Designing a small binder for a sheet edge on the Dielma fastidiosa phosphoesterase

This site on the Dielma fastidiosa phosphoesterase posed a mixed chemical problem. An exposed strand offered backbone hydrogen bonds, but it lay among acidic, basic and nonpolar side chains, all of which a binder had to accommodate. Every structure and binding outcome here was computed, not measured.

Target sequence: MKILVMSDSHGKNKVMDKVIEAHQNHVDLMLHCGDIETPEDIYPQLITVRGNNDYYYDYPEAKIIKAEQHRILLIHGNQSYYGNRLQFLAKKALENTCDIVCYGHTHVASLDEVSGITLLNPGSLWHSRDGRNPSYAMLTLADERIHVEFNFL

Starting binder: RYRSARLAKGARVAYPADLSGADTPQVYFFIPPPDADEDSPGRLVEREVKKVQLTRAELEALLEEAARQ

Structure prediction before any mutation:
């Protein structure tokens, strides 16, 4: 199974449209980790959660997605305390029997592991906060294997 | 561009708005688990999502069924 993972596009819909067009025929699911800043009915094919800048829209705070043998927690990550984000997300995943977290908020592409939980931030489609280019990720699931490829624009 | 339609039992389908270029459009089904609590206060939503290729006739029949609800 192949999953396109995007986040923090902040209304840069032309950029997001190009990414979707390039990948939509080659992936099974498309996720958005929040701060989409666009009404839900514009991208109803995306699996999207609410970010801290999506207050005008009625997105869920989090979603659980079944993907083969995996359960993915999709959550923006703005709900955590300072210095404890990865631990907070891993705890949230364990509480919901998830082995993968897809999150955003930080605008920093990252792949981490905490307590057996894979934590993926695809970075921002708009602006990276670490000096890299804007980014998204491709998540590949094969049996128990989890593979992540980052794409920088 | 995609549109959305509500289906029975809290499911929905996202489908292409323009069907002129495809005989077999790809659609996304969003299916709640059988015991989903739609009034969940935490706003945590569980869905099974399936990408399915339909014929135009199958999609039209699906949308007609949805409209009768």
């Amino acid at each position: 199974m192949k999953i396109l993972v995007m986040s923090d596009s902040h209304g840069k819909n032309k950029v997001m449209d190009k990414v979707i067009e390039a990948h939509q025929n080659h992936v099974d699911l498309m996720l958005h980790c929040g701060d989409i800043e666009t009404p839900e009915d514009i991208y109803p094919q995306l699996i999207t959660v609410r970010g801290n800048n999506d207050y005008y829209y009625d997105y869920p705070e989090a979603k659980i997605i079944k993907a083969e043998q995996h359960r993915i927690l999709l959550i923006h990550g703005n709900q955590s305390y300072y210095g404890n984000r990865l631990q907070f997300l891993a705890k949230k995943a364990l509480e919901n029997t998830c082995d993968i977290v897809c999150y955003g908020h930080t605008h920093v592409a990252s792949l981490d592991e905490v307590s057996g939980i894979t934590l993926l931030n695809p970075g921002s489609l708009w602006h990276s906060r670490d000096g890299r280019n804007p980014s998204y990720a491709m998540l590949t699931l094969a049996d128990e294997r989890i593979h992540v490829e980052f794409n920088f624009l | 561009r995609y549109r959305s339609a509500r289906l029975a039992k809290g499911a929905r389908v996202a489908y292409p708005a323009d069907l002129s270029g495809a005989d077999t459009p790809q659609v996304y089904f969003f299916i709640p688990p059988p015991d989903a609590d739609e009034d969940s206060p935490g706003r945590l939503v569980e869905r099974e999502v399936k990408k399915v290729q339909l014929t135009r006739a199958e999609l039209e029949a699906l949308l007609e069924e949805a409209a009768r609800q």

In this design, the first baseline, the binder's fourth strand paired with target A62 and I64, and its K51 reached the target's Q24 to D28 loop. Binder Y2, S4, R12, A14, Y28 and F30 gathered around target P44 and Q45. A variant became the baseline only if it ranked better.

The first round, F30L, ranked far worse. F30, on the binder's third strand, had rested against target Q45, and with leucine no reliable binding arrangement emerged. The broad aromatic face probably gave support that a smaller, branched side chain could not.

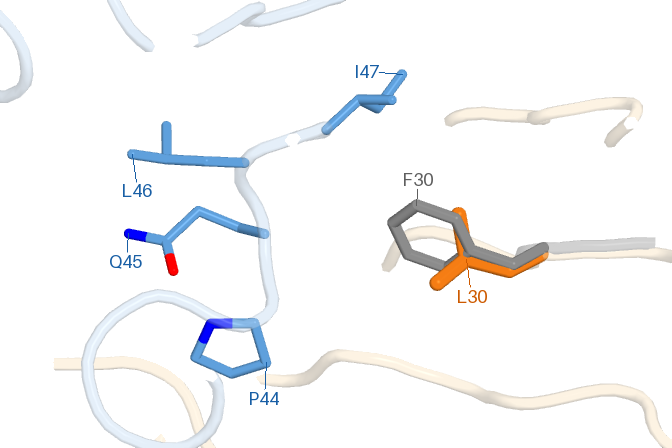
F30L near target P44, Q45 and I47, with the old side chain gray, the new one orange and target residues blue. Each close-up shows one of several predicted models, with close polar atoms joined by dashes; some don't hold up in repeat predictions, and the text doesn't count them.

With V45F, predicted affinity was lower. Valine, in the pairing strand, had packed on target P60 and made backbone hydrogen bonds to A62 and I64. Phenylalanine only grazed target A62, K63 and I64, and binder R43 lost its backbone bonds too. The ring seemed too bulky to let the strands close up.

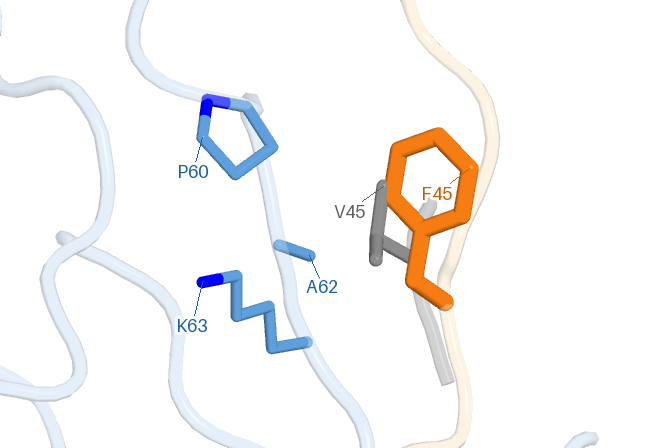
V45F with target P60, A62 and K63.

E46D ranked worse. Aspartate kept glutamate's packing on target I64 and its salt bridge to R71. However, binder R43 lost its backbone bonds, V45 left target P60, and binder R47 came near the like-charged target K63. Reaching R71 with a shorter side chain may have pulled the strand out of position.

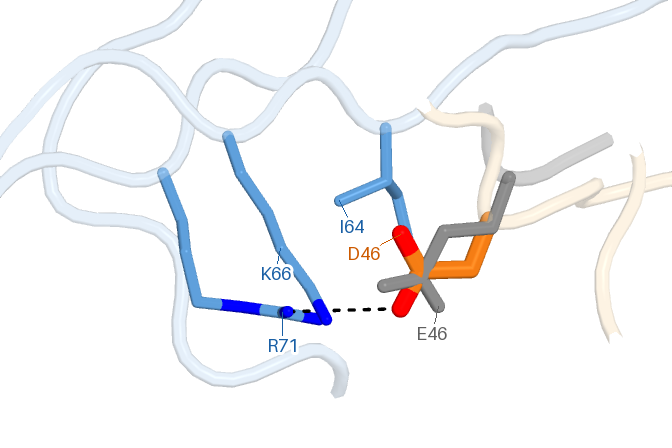
E46D with target I64, K66 and R71.

The pair R43G/K51P was expected to reduce affinity greatly, and left no dependable pose. R43, in the loop before the pairing strand, had formed a salt bridge with target D58 and backbone bonds with E61 and A62. At the strand's other end, K51 had hydrogen bonded to the backbone of target Q24 and V27 and packed on D28. Either replacement, or both, could have been responsible.

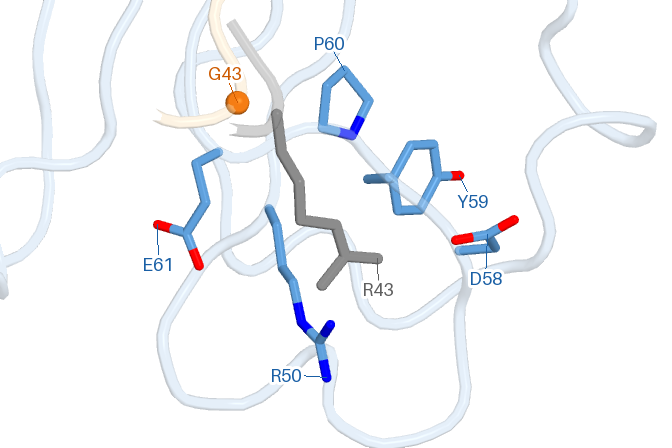
R43G with target R50, D58, P60 and E61.

P41R/R43D ranked better and became the baseline. Binder loop position 41 had no stable contact before or after. Aspartate at 43 kept the backbone bond to target A62, gave up the D58 salt bridge and sat near the acidic E61, but it ended arginine's close approach to target R50. Relief of that repulsion may have helped, though neither replacement was tested alone.

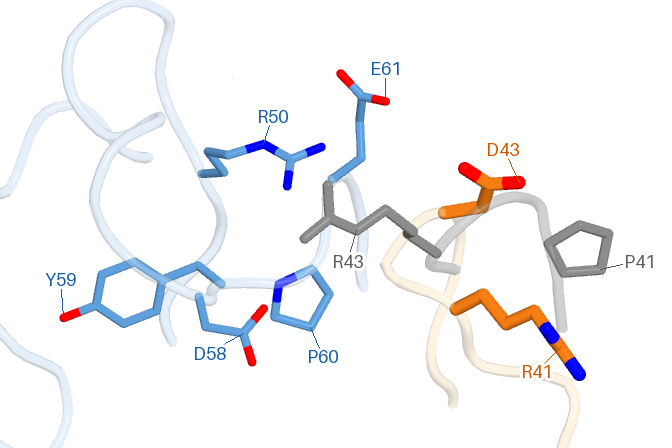
P41R/R43D with target R50, D58 and E61.

K51V ranked far worse, with no trustworthy pose. Valine has neither lysine's reach nor an amino group to donate to the backbone carbonyls of target Q24 and V27, which suggested that those bonds helped secure this end of the strand.

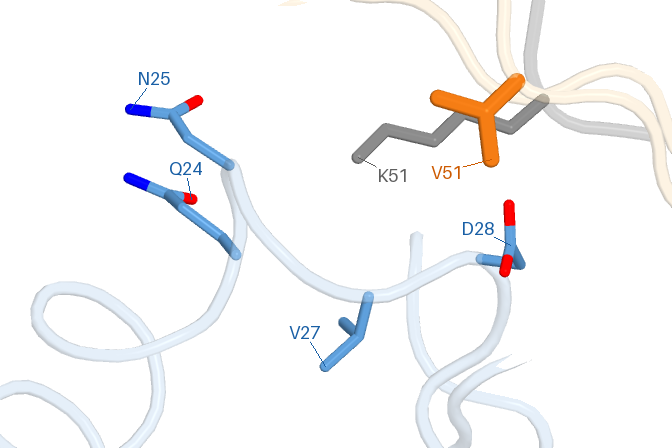
K51V with target Q24, V27 and D28.

Predicted affinity was higher with R47E, which was carried forward. Arginine's only contact had been backbone bonding to target I64. Glutamate kept that and added a salt bridge to target K63. Matching that lysine's charge was the likely benefit, even though binder R12 now lay close to K63 as well.

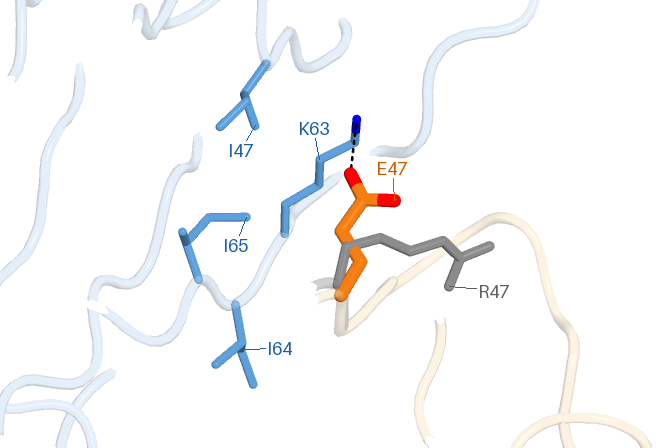
R47E with target K63, I64 and I65.

D43G/K51P was expected to reduce affinity. Glycine retained the backbone bonds that D43 by then made to target E61 and A62, and removed the like-charge contact with E61. Proline still packed on target D28 but lost lysine's bonds to Q24 and V27. Given K51V, position 51 was the likelier cause, although a pose survived this time.

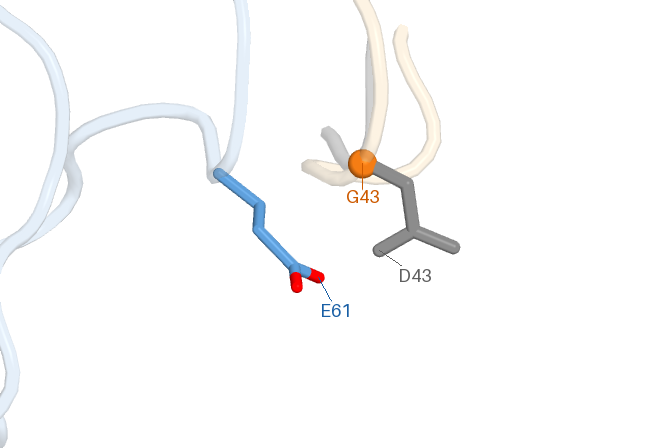
D43G with target E61.

The next round, D43E/E47F, ranked far worse. Glutamate at 43 made the same contacts as aspartate. Phenylalanine at 47 had backbone bonds to target I64 and now K66, but could not form the K63 salt bridge, and binder R12 moved away from K63. Losing the charge pair plausibly contributed, though the two replacements were not separated.

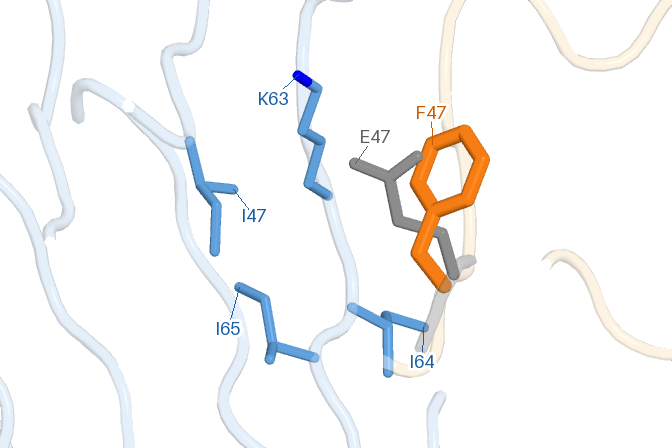
E47F with target K63, I64 and I65.

E38P/G42P was expected to enhance affinity and became the baseline. Both positions lay in the binder loop leading into the pairing strand. Position 38 had no lasting target contact either way, and position 42 went from brushing target P60 and E61 to brushing only P60. The contacts did not explain the gain, but proline restricts the backbone, so one or both may have helped hold the loop in shape.

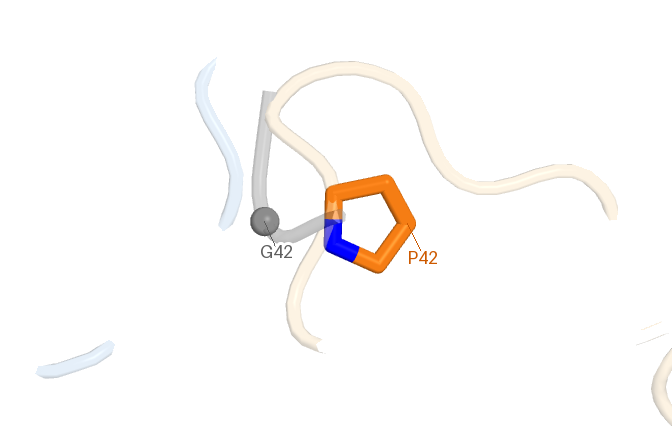
G42P, with no target residue near enough to draw.

P42L/L44F gave lower predicted affinity. Leucine at 42 lost the light touch on target P60. At 44, leucine had lain across target A62, K63 and I64, whereas phenylalanine contacted A62 and L73. A looser loop, poorer packing along the strand, or both could have accounted for this.

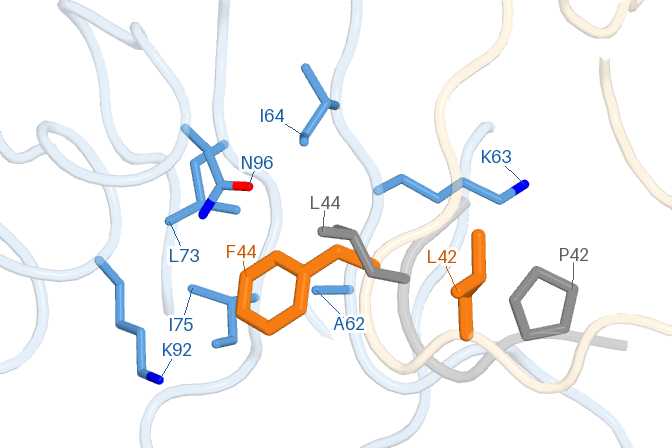
P42L/L44F with target A62, K63, I64 and L73.

V13I ranked about the same and was not kept. Neither residue at this position in the binder's second strand made steady target contact, so the extra carbon apparently had little to offer.

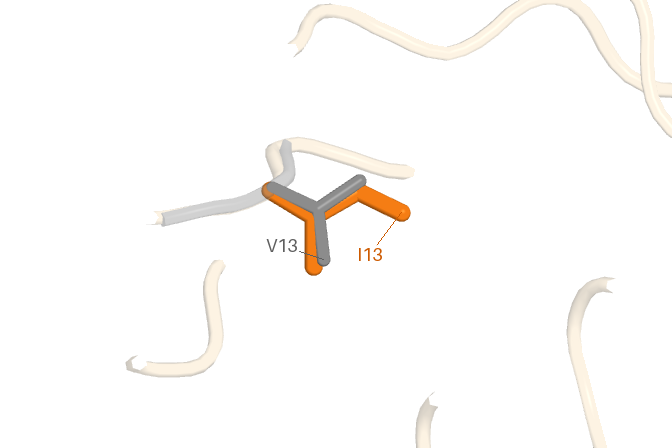
V13I, with no target residue within drawing range.

A11I, in the same strand, left predicted affinity essentially unchanged and was also dropped. Neither side chain engaged the target. Binder F30 lost the packing it had acquired on target I47, with no evident cost.

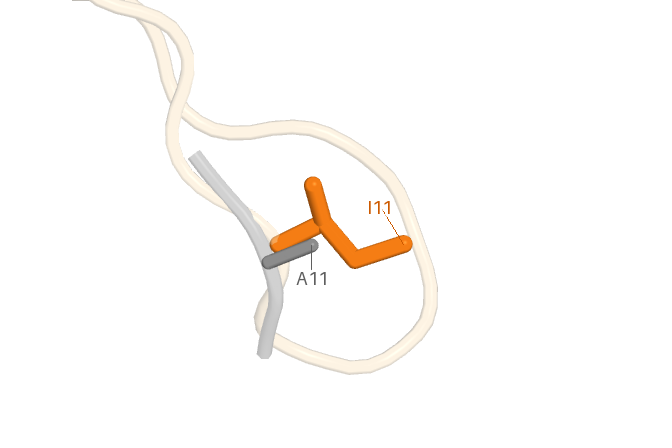
A11I, with no target residue close enough to show.

L19Y made no real difference to the ranking, so the baseline stood. This binder loop position had no persistent target contact with either leucine or the larger tyrosine.

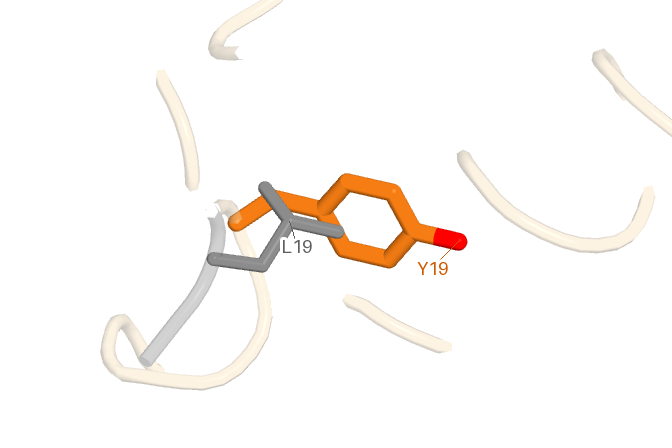
L19Y, with no target residue near enough to appear.

Predicted affinity was much lower with A14G/Y28V. A14, on the binder's second strand, had packed on target P44 and Q45, and Y28, on the third, on Q45. Glycine lost that contact, and valine only skimmed target D28 and L29. Binder R12 and K51 also lost their bonds to target P44 and Q24, respectively. New contacts from binder E47 to target K66 and binder V49 to target I65 did not compensate. Shrinking both side chains probably hollowed out the surface that fitted around Q45, though their separate shares were unknown.

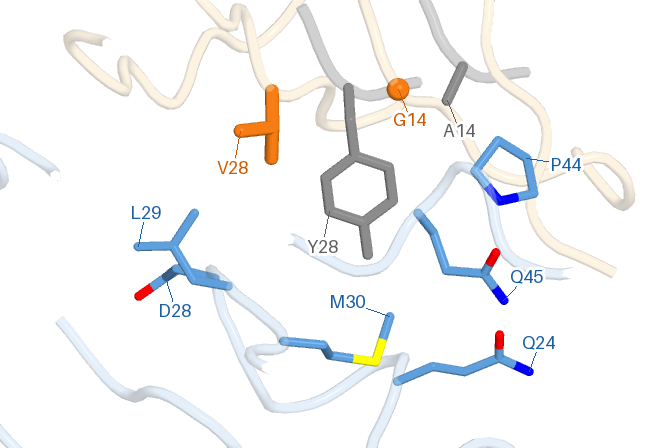
A14G/Y28V with target D28, L29, P44 and Q45.

S40A ranked level with the baseline and was not adopted. Neither residue in this binder loop position held a target contact, so the serine hydroxyl appeared dispensable.

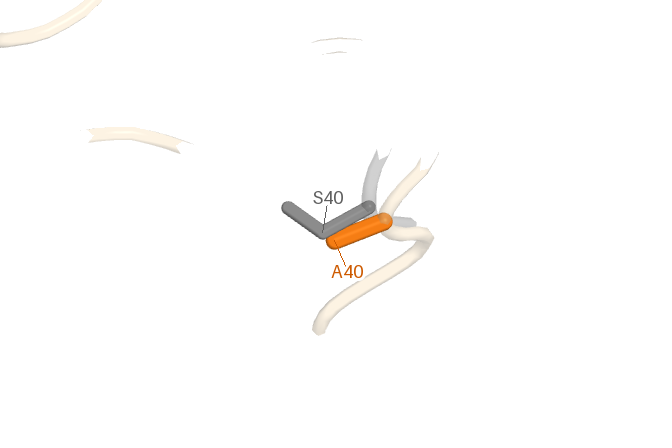
S40A, with no target residue close enough to draw.

With D43N, predicted affinity stayed about the same, and the baseline was retained. Asparagine preserved the backbone bonds to target E61 and A62 while removing the like-charge contact with E61. That suggested a negative charge at 43 was neither required nor very costly.

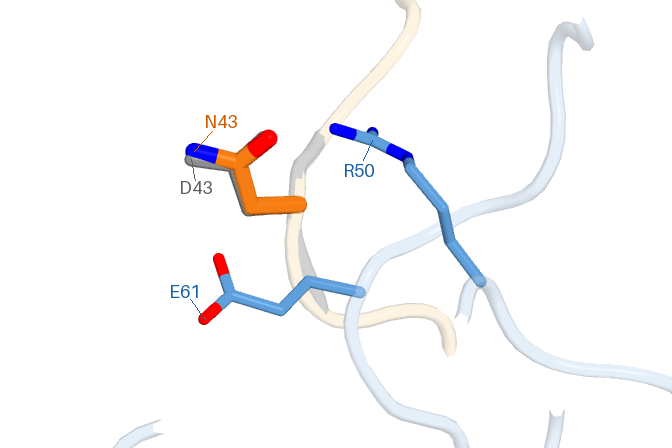
D43N with target R50 and E61.

The best design overall carried E38P/P41R/G42P/R43D/R47E. It ranked far better than the start, with a confidently predicted interface. In that model binder R41 formed a salt bridge with target D58, the partner R43 once had, although this contact had not been steady when R41 was introduced.

Final binder: RYRSARLAKGARVAYPADLSGADTPQVYFFIPPPDADPDSRPDLVEEEVKKVQLTRAELEALLEEAARQ

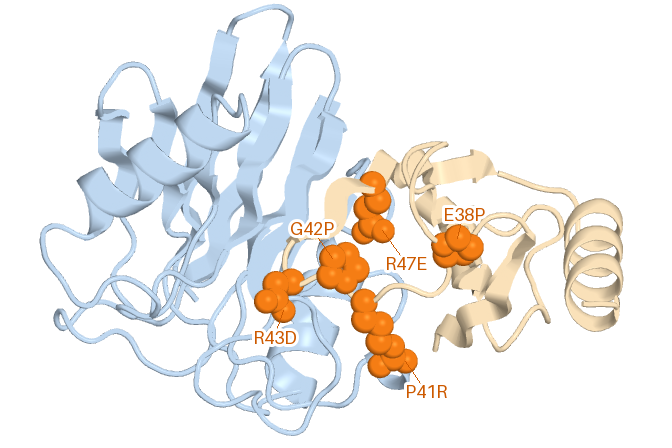
The final complex, with the target pale blue, the binder pale orange and side chains that differ from the start as orange spheres.

For this target, the predictions favored a binder strand hydrogen bonded to the backbone of target E61, A62 and I64. Along it they favored compact aliphatic side chains at binder 44, 45 and 49, glutamate at 46 and 47 to meet target R71 and K63, and lysine at 51 for the backbone of target Q24 and V27. Around target P44 and Q45 they favored keeping the binder's aromatic Y28 and F30 with A14, alongside the unvaried Y2, S4 and R12. The preferred binder loop had prolines at 38 and 42, arginine at 41, and aspartate or asparagine at 43, though the prolines and arginine were only introduced in paired replacements.

The predictions disfavored phenylalanine at binder 45, a shorter acid at 46, arginine at 47, loss of the lysine at 51, and smaller side chains facing target Q45. Phenylalanine at 44 or 47 also fared poorly, each alongside a second replacement. The replacements tried at binder 11, 13, 19 and 40, which made no steady target contact, offered no predicted gain.